# An antibody Fv against a Psychromonas DUF4174 domain-containing protein

Target sequence: MQYILLLLVMLTTTSCEAQAENLNNISELMWKNRVILLLSSDDDKRNQQLFAKYKEAVIDRDLVWFIVQDTQVISNYQGGISMQFVERTKDTFPLNKYRVLLIGKDGGIKLRAQQLDITELISTIDSMPMRQQEMLQQND

Starting Fv, heavy chain (HC) and light chain (LC): VH: QVQLVQSGAEVKKPGASVKVSCKASGYLLFDPGIHWVRQAPGQRPEWMGWIGLTSNLTKYSQKFQDRVNLTRDTSASTVFMELINLRFEDTAIYYCIRQRKFNPWGQGTLVTVSS VL: EIVLTQSPLSLPVTLGQPASISCRSSQDLSKLKNKNSLNWFQQRPGQSPRRLIYKISNRDSGVPDRFSGSGSGTDFTLRISRVEAEDIGVYYCMQSSELPFTFGQGTRLEIK

Co-folded model of the target and the binder:
């Protein structure tokens, strides 16, 4: 009975769907997405072209990528991103030391590199037990 | 667009083995895997196993696990299904199948086991 | 291992008439990790199977809208609203909710 009333409210106001808060930090993606952080560089266009070329592989692995600039990011994230996201991300992750970081769904750093290597990235993800379970279910 | 092209029909004696190849044309861009299914004449299809394309993982139906081996040659975009100790009831069409949407299927490889 | 039982096994139909094929699962597919992964395949004479429906009711791209899937739990149905000549063949339900994947016996659709 409660769910019927909630449906009526949603039908009468499309703004009644909860507005997704802007993404404030990487931890909000835990258990939903794997995250690739890249410190912005002269490689940004090349890296975006690689993510576009391998878009199906990115989607299959629940990958969200962020090219982290001084005050903003370039990303495939579908929602809004808060103004504090860059600072919080740089405070949490050692992007000055490792210009490319892979963060697993558990929030742990799984790969540290200086340049994006798609083959290395994919093989690292696909060696993980959680990913191997996902692979068996990807028949649709 | 991806196509899967399998090796040609084979005639084998009981006790022999067969190795069916499945070559991908087109790009399998880090796809998860390839399924193998067989279909004996007039029978339902049977799932035999699965091989990962980006991992060293294989899964086998318990019915076949002692006699089937799935391997791959990534340099040639080819997977292989080997079935050993062949029996008359192994006479079937063998298919490799792209895991994504079960599409495409290979054209099938008829393996006939006869004395 | 999950057993799928189809009925009828032979289905003669008149062109333009509806057809309905039943599939029953030995286990409730809504309770498995890859839940509700009940698929329908069409195998035309001399061809490999082609998936029509996935996750009970979703049509694959390019599948005519005269094909529909329904059901839940252990009981599933493929319906063809208006049979055409190219629909001749064998129809299989298949579950991909749990390894090993398993198929029904097939239903041979024939034109009267």
């Amino acid at each position: 009975m409660q769910y019927i009333l909630l449906l009526l409210v949603m039908l009468t106001t499309t703004s009644c769907e909860a507005q997704a808060e802007n993404l404030n930090n990487i931890s909000e993606l835990m258990w939903k997405n794997r995250v690739i952080l890249l410190l912005s560089s002269d490689d940004d266009k090349r890296n975006q072209q690689l993510f576009a070329k391998y878009k199906e592989a990115v989607i299959d692995r629940d990958l969200v990528w962020f090219i982290v600039q001084d005050t903003q990011v370039i990303s495939n994230y579908q929602g809004g991103i808060s103004m504090q996201f860059v600072e919080r991300t740089k405070d949490t992750f050692p992007l000055n030391k490792y210009r490319v970081l892979l963060i697993g769904k558990d929030g742990g750093i799984k790969l540290r590199a200086q340049q994006l290597d798609i083959t290395e990235l994919i093989s690292t993800i696909d060696s993980m037990p959680m990913r191997q379970q996902e692979m068996l279910q990807q028949n649709d | 667009q991806v196509q899967l092209v399998q090796s040609g029909a084979e005639v084998k004696k009981p006790g022999a083995s067969v190795k069916v190849s499945c070559k991908a044309s087109g790009y399998l861009l880090f796809d998860p895997g390839i399924h193998w299914v067989r279909q004996a004449p007039g029978q339902r299809p049977e799932w035999m196993g699965w091989i990962g394309l980006t991992s060293n993982l294989t899964k086998y139906s318990q019915k076949f696990q002692d006699r089937v081996n799935l391997t791959r040659d990534t340099s040639a975009s080819t997977v292989f299904m080997e079935l050993i100790n062949l029996r008359f009831e192994d006479t079937a069409i063998y298919y490799c199948i792209r895991q994504r949407k079960f599409n495409p299927w290979g054209q099938g490889t008829l393996v006939t086991v006869s004395s | 291992e999950i057993v799928l039982t189809q009925s009828p096994l032979s289905l003669p139909v008149t062109l333009g008439q509806p057809a309905s094929i039943s599939c029953r699962s030995s286990q409730d597919l809504s309770k498995l990790k890859n839940k509700n992964s009940l698929n329908w395949f069409q195998q035309r004479p001399g061809q490999s199977p082609r998936r029509l429906i996935y996750k009970i009711s979703n049509r694959d791209s390019g599948v005519p809208d005269r094909f529909s899937g329904s059901g839940s739990g252990t009981d599933f149905t493929l319906r063809i609203s208006r049979v055409e000549a190219e629909d001749i063949g064998v129809y299989y339900c298949m579950q991909s909710s749990e390894l090993p994947f398993t198929f029904g016996q097939g239903t041979r659709l024939e034109i009267k």

Numbering is sequential along each chain; binder residues carry HC or LC, and unprefixed residues are the target's. The structures and outcomes here all come from computation, with nothing measured.

The site has three parts. A helical stretch from K53 to R61 faces CDR-H1 and HC R100. Helical residues from I122 to L136 lie mainly against CDR-H2. The tail, Q138 to D140, sits between CDR-H3 and the LC. Each trial makes swaps in the working design, the best so far.

## The helical surface

Trial 1 combines HC F30D, HC S55P and HC Q99M. The phenylalanine lies against Y54, A57, I118, T119 and I122; the serine grazes D126, Q132 and M135; the glutamine hydrogen-bonds to N139 and the M135 and Q138 backbones. Compared with the start, predicted binding is far looser. The model cannot place this variant reliably, so contacts cannot apportion the blame.

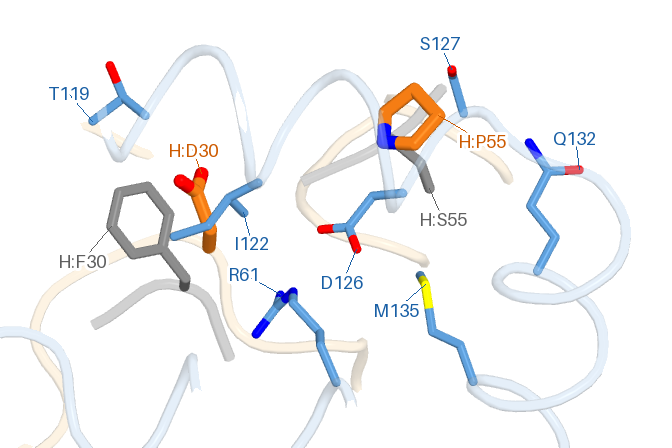
HC F30D and HC S55P near R61, I122, D126 and M135, with old side chains gray, new ones orange and target residues blue. Here and below, any dashes link polar atoms that lie close in one sampled model; the discussion ignores those that don't recur across predictions.

Trial 2 changes that lightly engaged serine alone, with HC S55V. The variant wins on predicted affinity and becomes the working design. Valine rests against D126 and M135, probably filling space that serine left open. The gain comes although HC Q99 loses its hydrogen bond to N139.

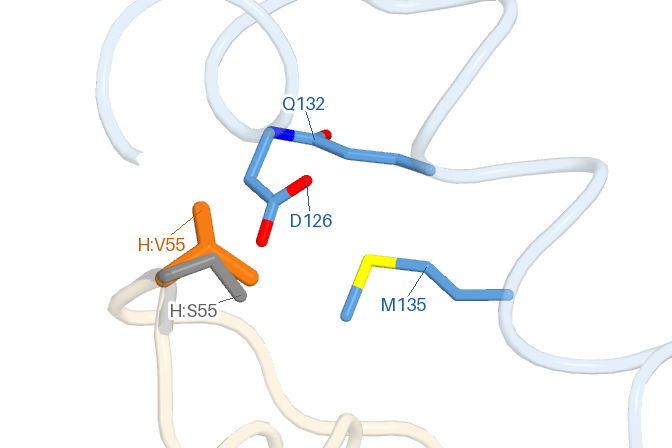
HC S55V beside D126, Q132 and M135.

Trial 3 makes HC F30G, HC G52A and LC S96T. The phenylalanine covers the patch around Y54 and I122, the glycine has no stable contact, and the serine brushes N139. The computed call is favorable, and all three swaps carry forward. HC G30 keeps the backbone hydrogen bond to R61, HC A52 grazes M135, LC T96 grazes Q137 and N139, and HC T54 settles against I122. Removing the ring may let the neighboring loop sit closer, though no single swap can take the credit.

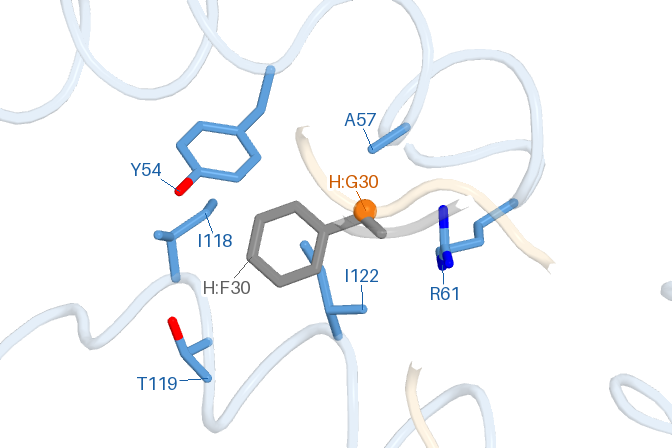
HC F30G among Y54, A57, R61, I118, T119 and I122.

## CDR-H3, the tail and the acidic patch

Trial 4 brings HC Y27S, HC K101L and HC F102H. The tyrosine has no lasting contact here, the lysine touches D140 and bonds backbone to backbone with N139, and the phenylalanine leans on N139. Modelled binding is about equivalent, so the working design stays. HC L101 meets E56 and HC H102 skims D140. New HC R100 contacts with D60 and Q137 may offset the hydrogen bonds lost from HC H35 to N139 and from HC Q99 to Q138.

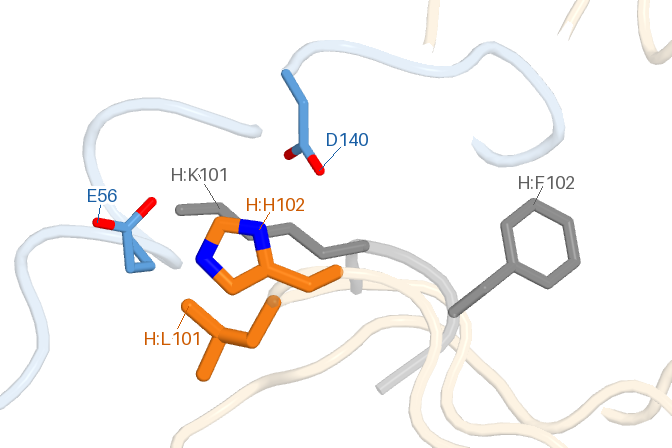
HC K101L and HC F102H near E56 and D140, with the old binder overlaid on the new pose.

Trial 5 tries HC W50V, HC Q99V and HC K101L. The tryptophan covers M135 and L136; the glutamine bonds to the M135, L136 and Q138 backbones and again to N139; the lysine holds N139 and D140. The variant loses heavily on predicted affinity. The pose shifts, the valines only brush L136 and M135, and several N139 contacts disappear, though HC L101 still meets D140. Valine probably replaces neither the broad ring nor the hydrogen-bonding amide.

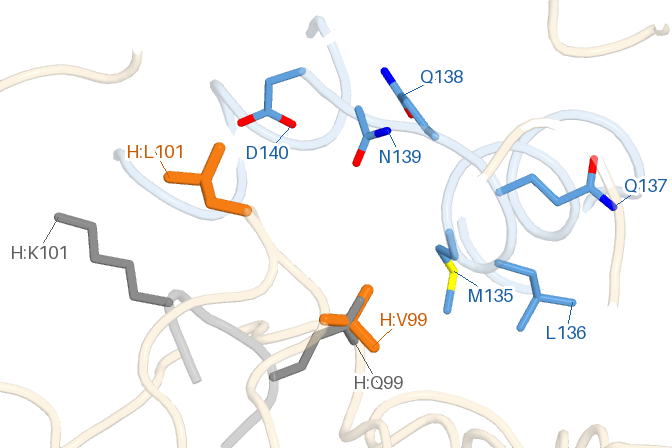
HC Q99V and HC K101L along M135 to D140.

Trial 6 makes HC R100D, LC K55F and LC T96E. The arginine forms salt bridges with E56 and D60, the lysine pairs with D140, and the threonine grazes Q137 and N139. The computed call is strongly unfavorable. No dependable pose emerges, but removing positive charges and adding carboxylates opposite acidic residues plausibly turns attraction into repulsion.

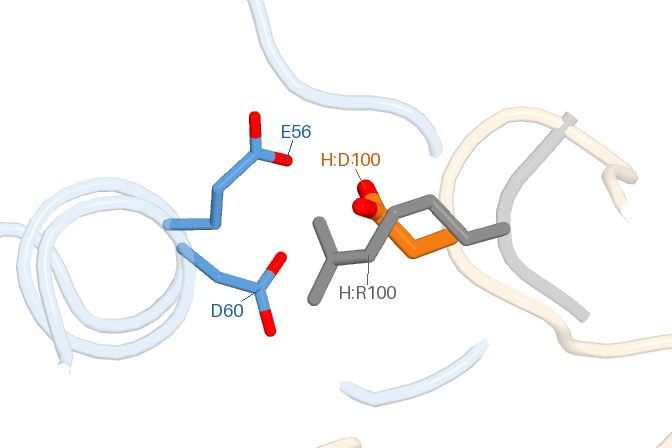
HC R100D opposite E56 and D60.

Trial 7 combines HC T54I, HC V55P and HC Q99G. The threonine touches I122 and hydrogen-bonds to D126, the valine rests on D126, and the glutamine ties down the approach to the tail. Predicted binding is much looser, and the placement is uncertain. Chemically, isoleucine and glycine give up hydrogen-bonding groups and proline may distort CDR-H2; any of these could contribute.

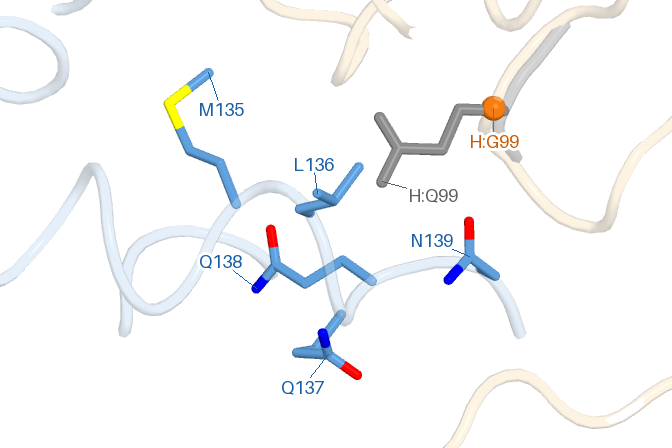
HC Q99G beside M135 to N139, with the variant overlaid on the earlier design's pose.

Trial 8 introduces HC F102L, LC D60F and LC F101L. HC F102 leans on N139, LC D60 has no stable contact, and LC F101 skims L136, Q137 and N139. This variant wins on predicted affinity and becomes the working design. HC L102 still meets N139, while neither new LC residue engages steadily. LC T96 closes on N139 and HC P32 on M135, although HC K101 loses its backbone bond to N139. Replacing the rings near the tail may let it seat better, but the swaps are not separated.

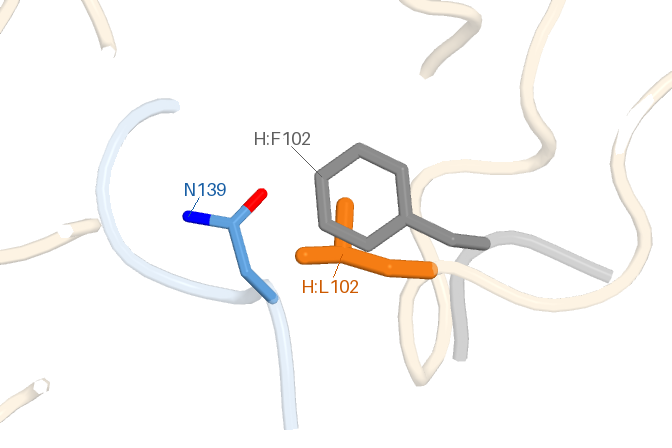
HC F102L beside N139.

Trial 9 makes HC L102V alone, changing the leucine that lies against N139. The computed call is unfavorable. Valine only grazes N139 and D140, HC H35 switches its bond to the N139 backbone, and HC D31 comes close to the like-charged E56. Valine seems too short to support the tail as leucine does.

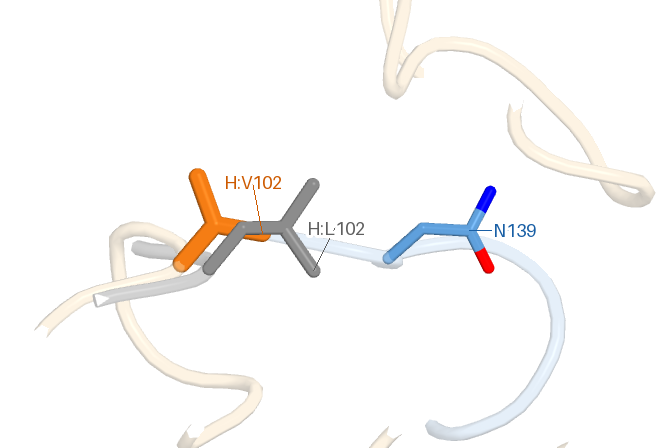
HC L102V beside N139.

## The HC loops across the helices and tail

Trial 10 makes HC L29D, HC V55L and HC K59R. The leucine touches K53 and Y54, the valine D126 and S127, and the lysine L136. Predicted binding is far looser. Yet HC D29 keeps Y54, HC L55 reaches D126, Q132 and M135, and HC R59 keeps L136, so the contacts hardly explain so large a drop. Partly burying a carboxylate against Y54 is one possible cost.

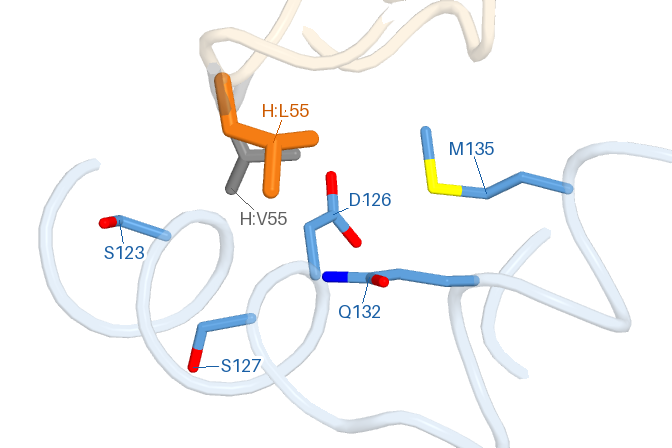
HC V55L among S123, D126, S127, Q132 and M135.

Trial 11 combines HC G30A, HC K101P and LC T96S. The glycine's backbone bonds to R61, the lysine lies along D140, and the threonine meets N139. The variant loses by a wide margin on predicted affinity. Alanine keeps the R61 bond and adds I122, but proline and serine scarcely reach their partners, and HC Q99 no longer rests against Q138. A slacker hold on the tail is plausible, though the alanine could also contribute.

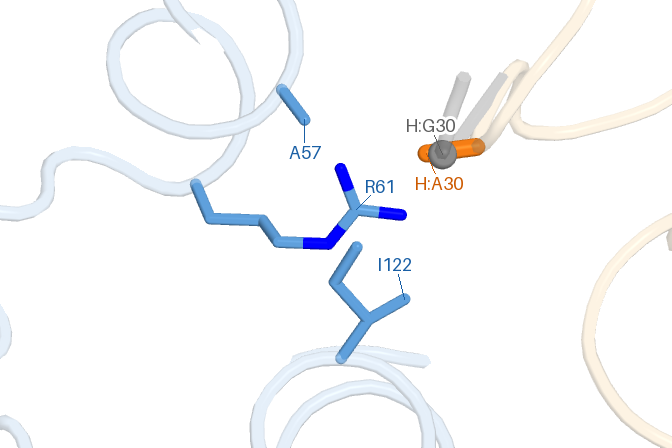
HC G30A near A57, R61 and I122.

Trial 12 tries HC G30R, HC A52L and HC Q99L. The glycine bonds to R61, the alanine brushes M135, and the glutamine bonds to the M135 and Q138 backbones. The computed call is unfavorable. In a shifted pose, HC R30 forms a salt bridge with E56, HC L52 covers M135, and HC L99 touches L136 and Q138. These gains apparently fail to repay the lost glutamine bonds and the broken link from HC H35 to N139.

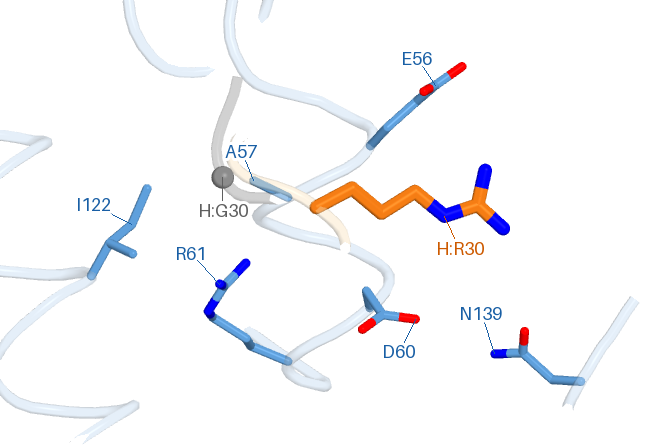
HC G30R near E56, D60, R61 and I122.

Trial 13 makes HC R98Y, HC R100I and HC K101R. HC R98 grazes E56, HC R100 pairs with E56 and D60, and HC K101 touches D140. Modelled binding is far looser. Neither tyrosine nor isoleucine finds a steady partner, and HC H35 loses N139, while HC R101 keeps D140. The missing salt bridges are the likeliest cause, consistent with trial 6.

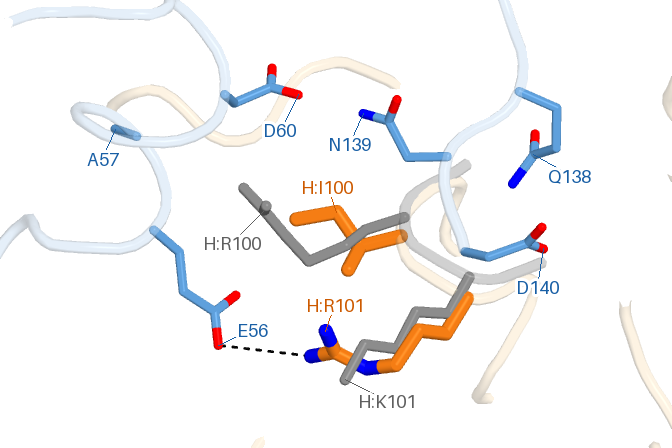
HC K101R and HC R100I near E56, D60 and Q138 to D140.

Trial 14 makes HC H35S alone, replacing the histidine that hydrogen-bonds to N139. The variant loses on predicted affinity. Serine makes no stable contact, and HC Q99 trades its bonds to the M135 and Q138 backbones for one to the L136 backbone. Trial 4 tolerates losing the histidine's bond, so the ring may also matter for positioning its neighbors.

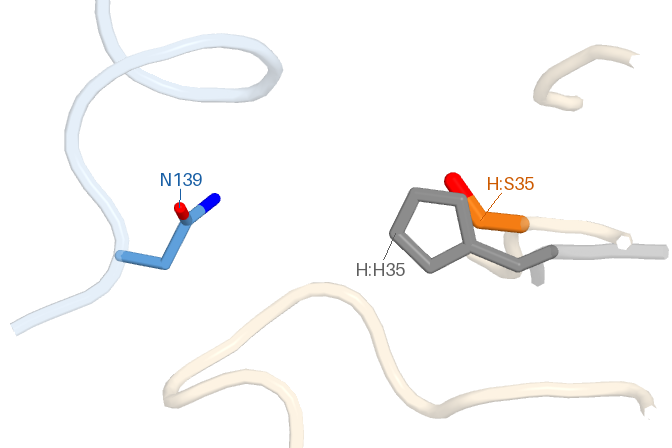
HC H35S beside N139.

## The whole interface

The best design comes from trial 8 and is predicted to bind far better than the start, with a confidently modelled interface. It carries HC F30G, HC G52A, HC S55V, HC F102L, LC D60F, LC S96T and LC F101L.

Final sequence: VH: QVQLVQSGAEVKKPGASVKVSCKASGYLLGDPGIHWVRQAPGQRPEWMGWIALTVNLTKYSQKFQDRVNLTRDTSASTVFMELINLRFEDTAIYYCIRQRKLNPWGQGTLVTVSS VL: EIVLTQSPLSLPVTLGQPASISCRSSQDLSKLKNKNSLNWFQQRPGQSPRRLIYKISNRFSGVPDRFSGSGSGTDFTLRISRVEAEDIGVYYCMQTSELPLTFGQGTRLEIK

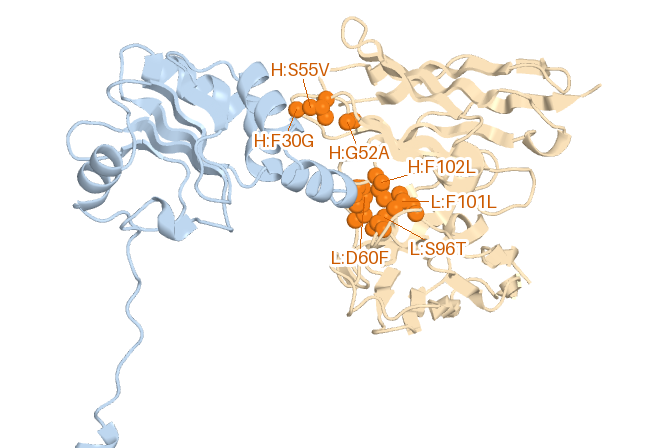
The final complex, with the target pale blue, the binder pale orange and side chains that differ from the start as orange spheres.

Around the tail, the predictions favor histidine over serine at HC 35 and leucine over valine at HC 102, each shown by a single swap and each reaching N139. They also favor keeping glutamine at HC 99 to bond with the target backbone: every variant replacing it fares worse, though always with other swaps.

The acidic residues appear to want positive partners, with HC R100 facing E56 and D60, and LC R51 and LC K55 facing D140. On the helices, the predictions favor a compact hydrophobic valine at HC 55, the only isolated gain. Grouped swaps also support glycine at HC 30, leucine at HC 29 against Y54, the HC T54 hydroxyl at D126 and the HC W50 ring over M135 and L136.

On the same grouped evidence, avoid new carboxylates at the interface, proline at HC 55 or HC 101, and nonpolar replacements for HC Q99 or HC R100.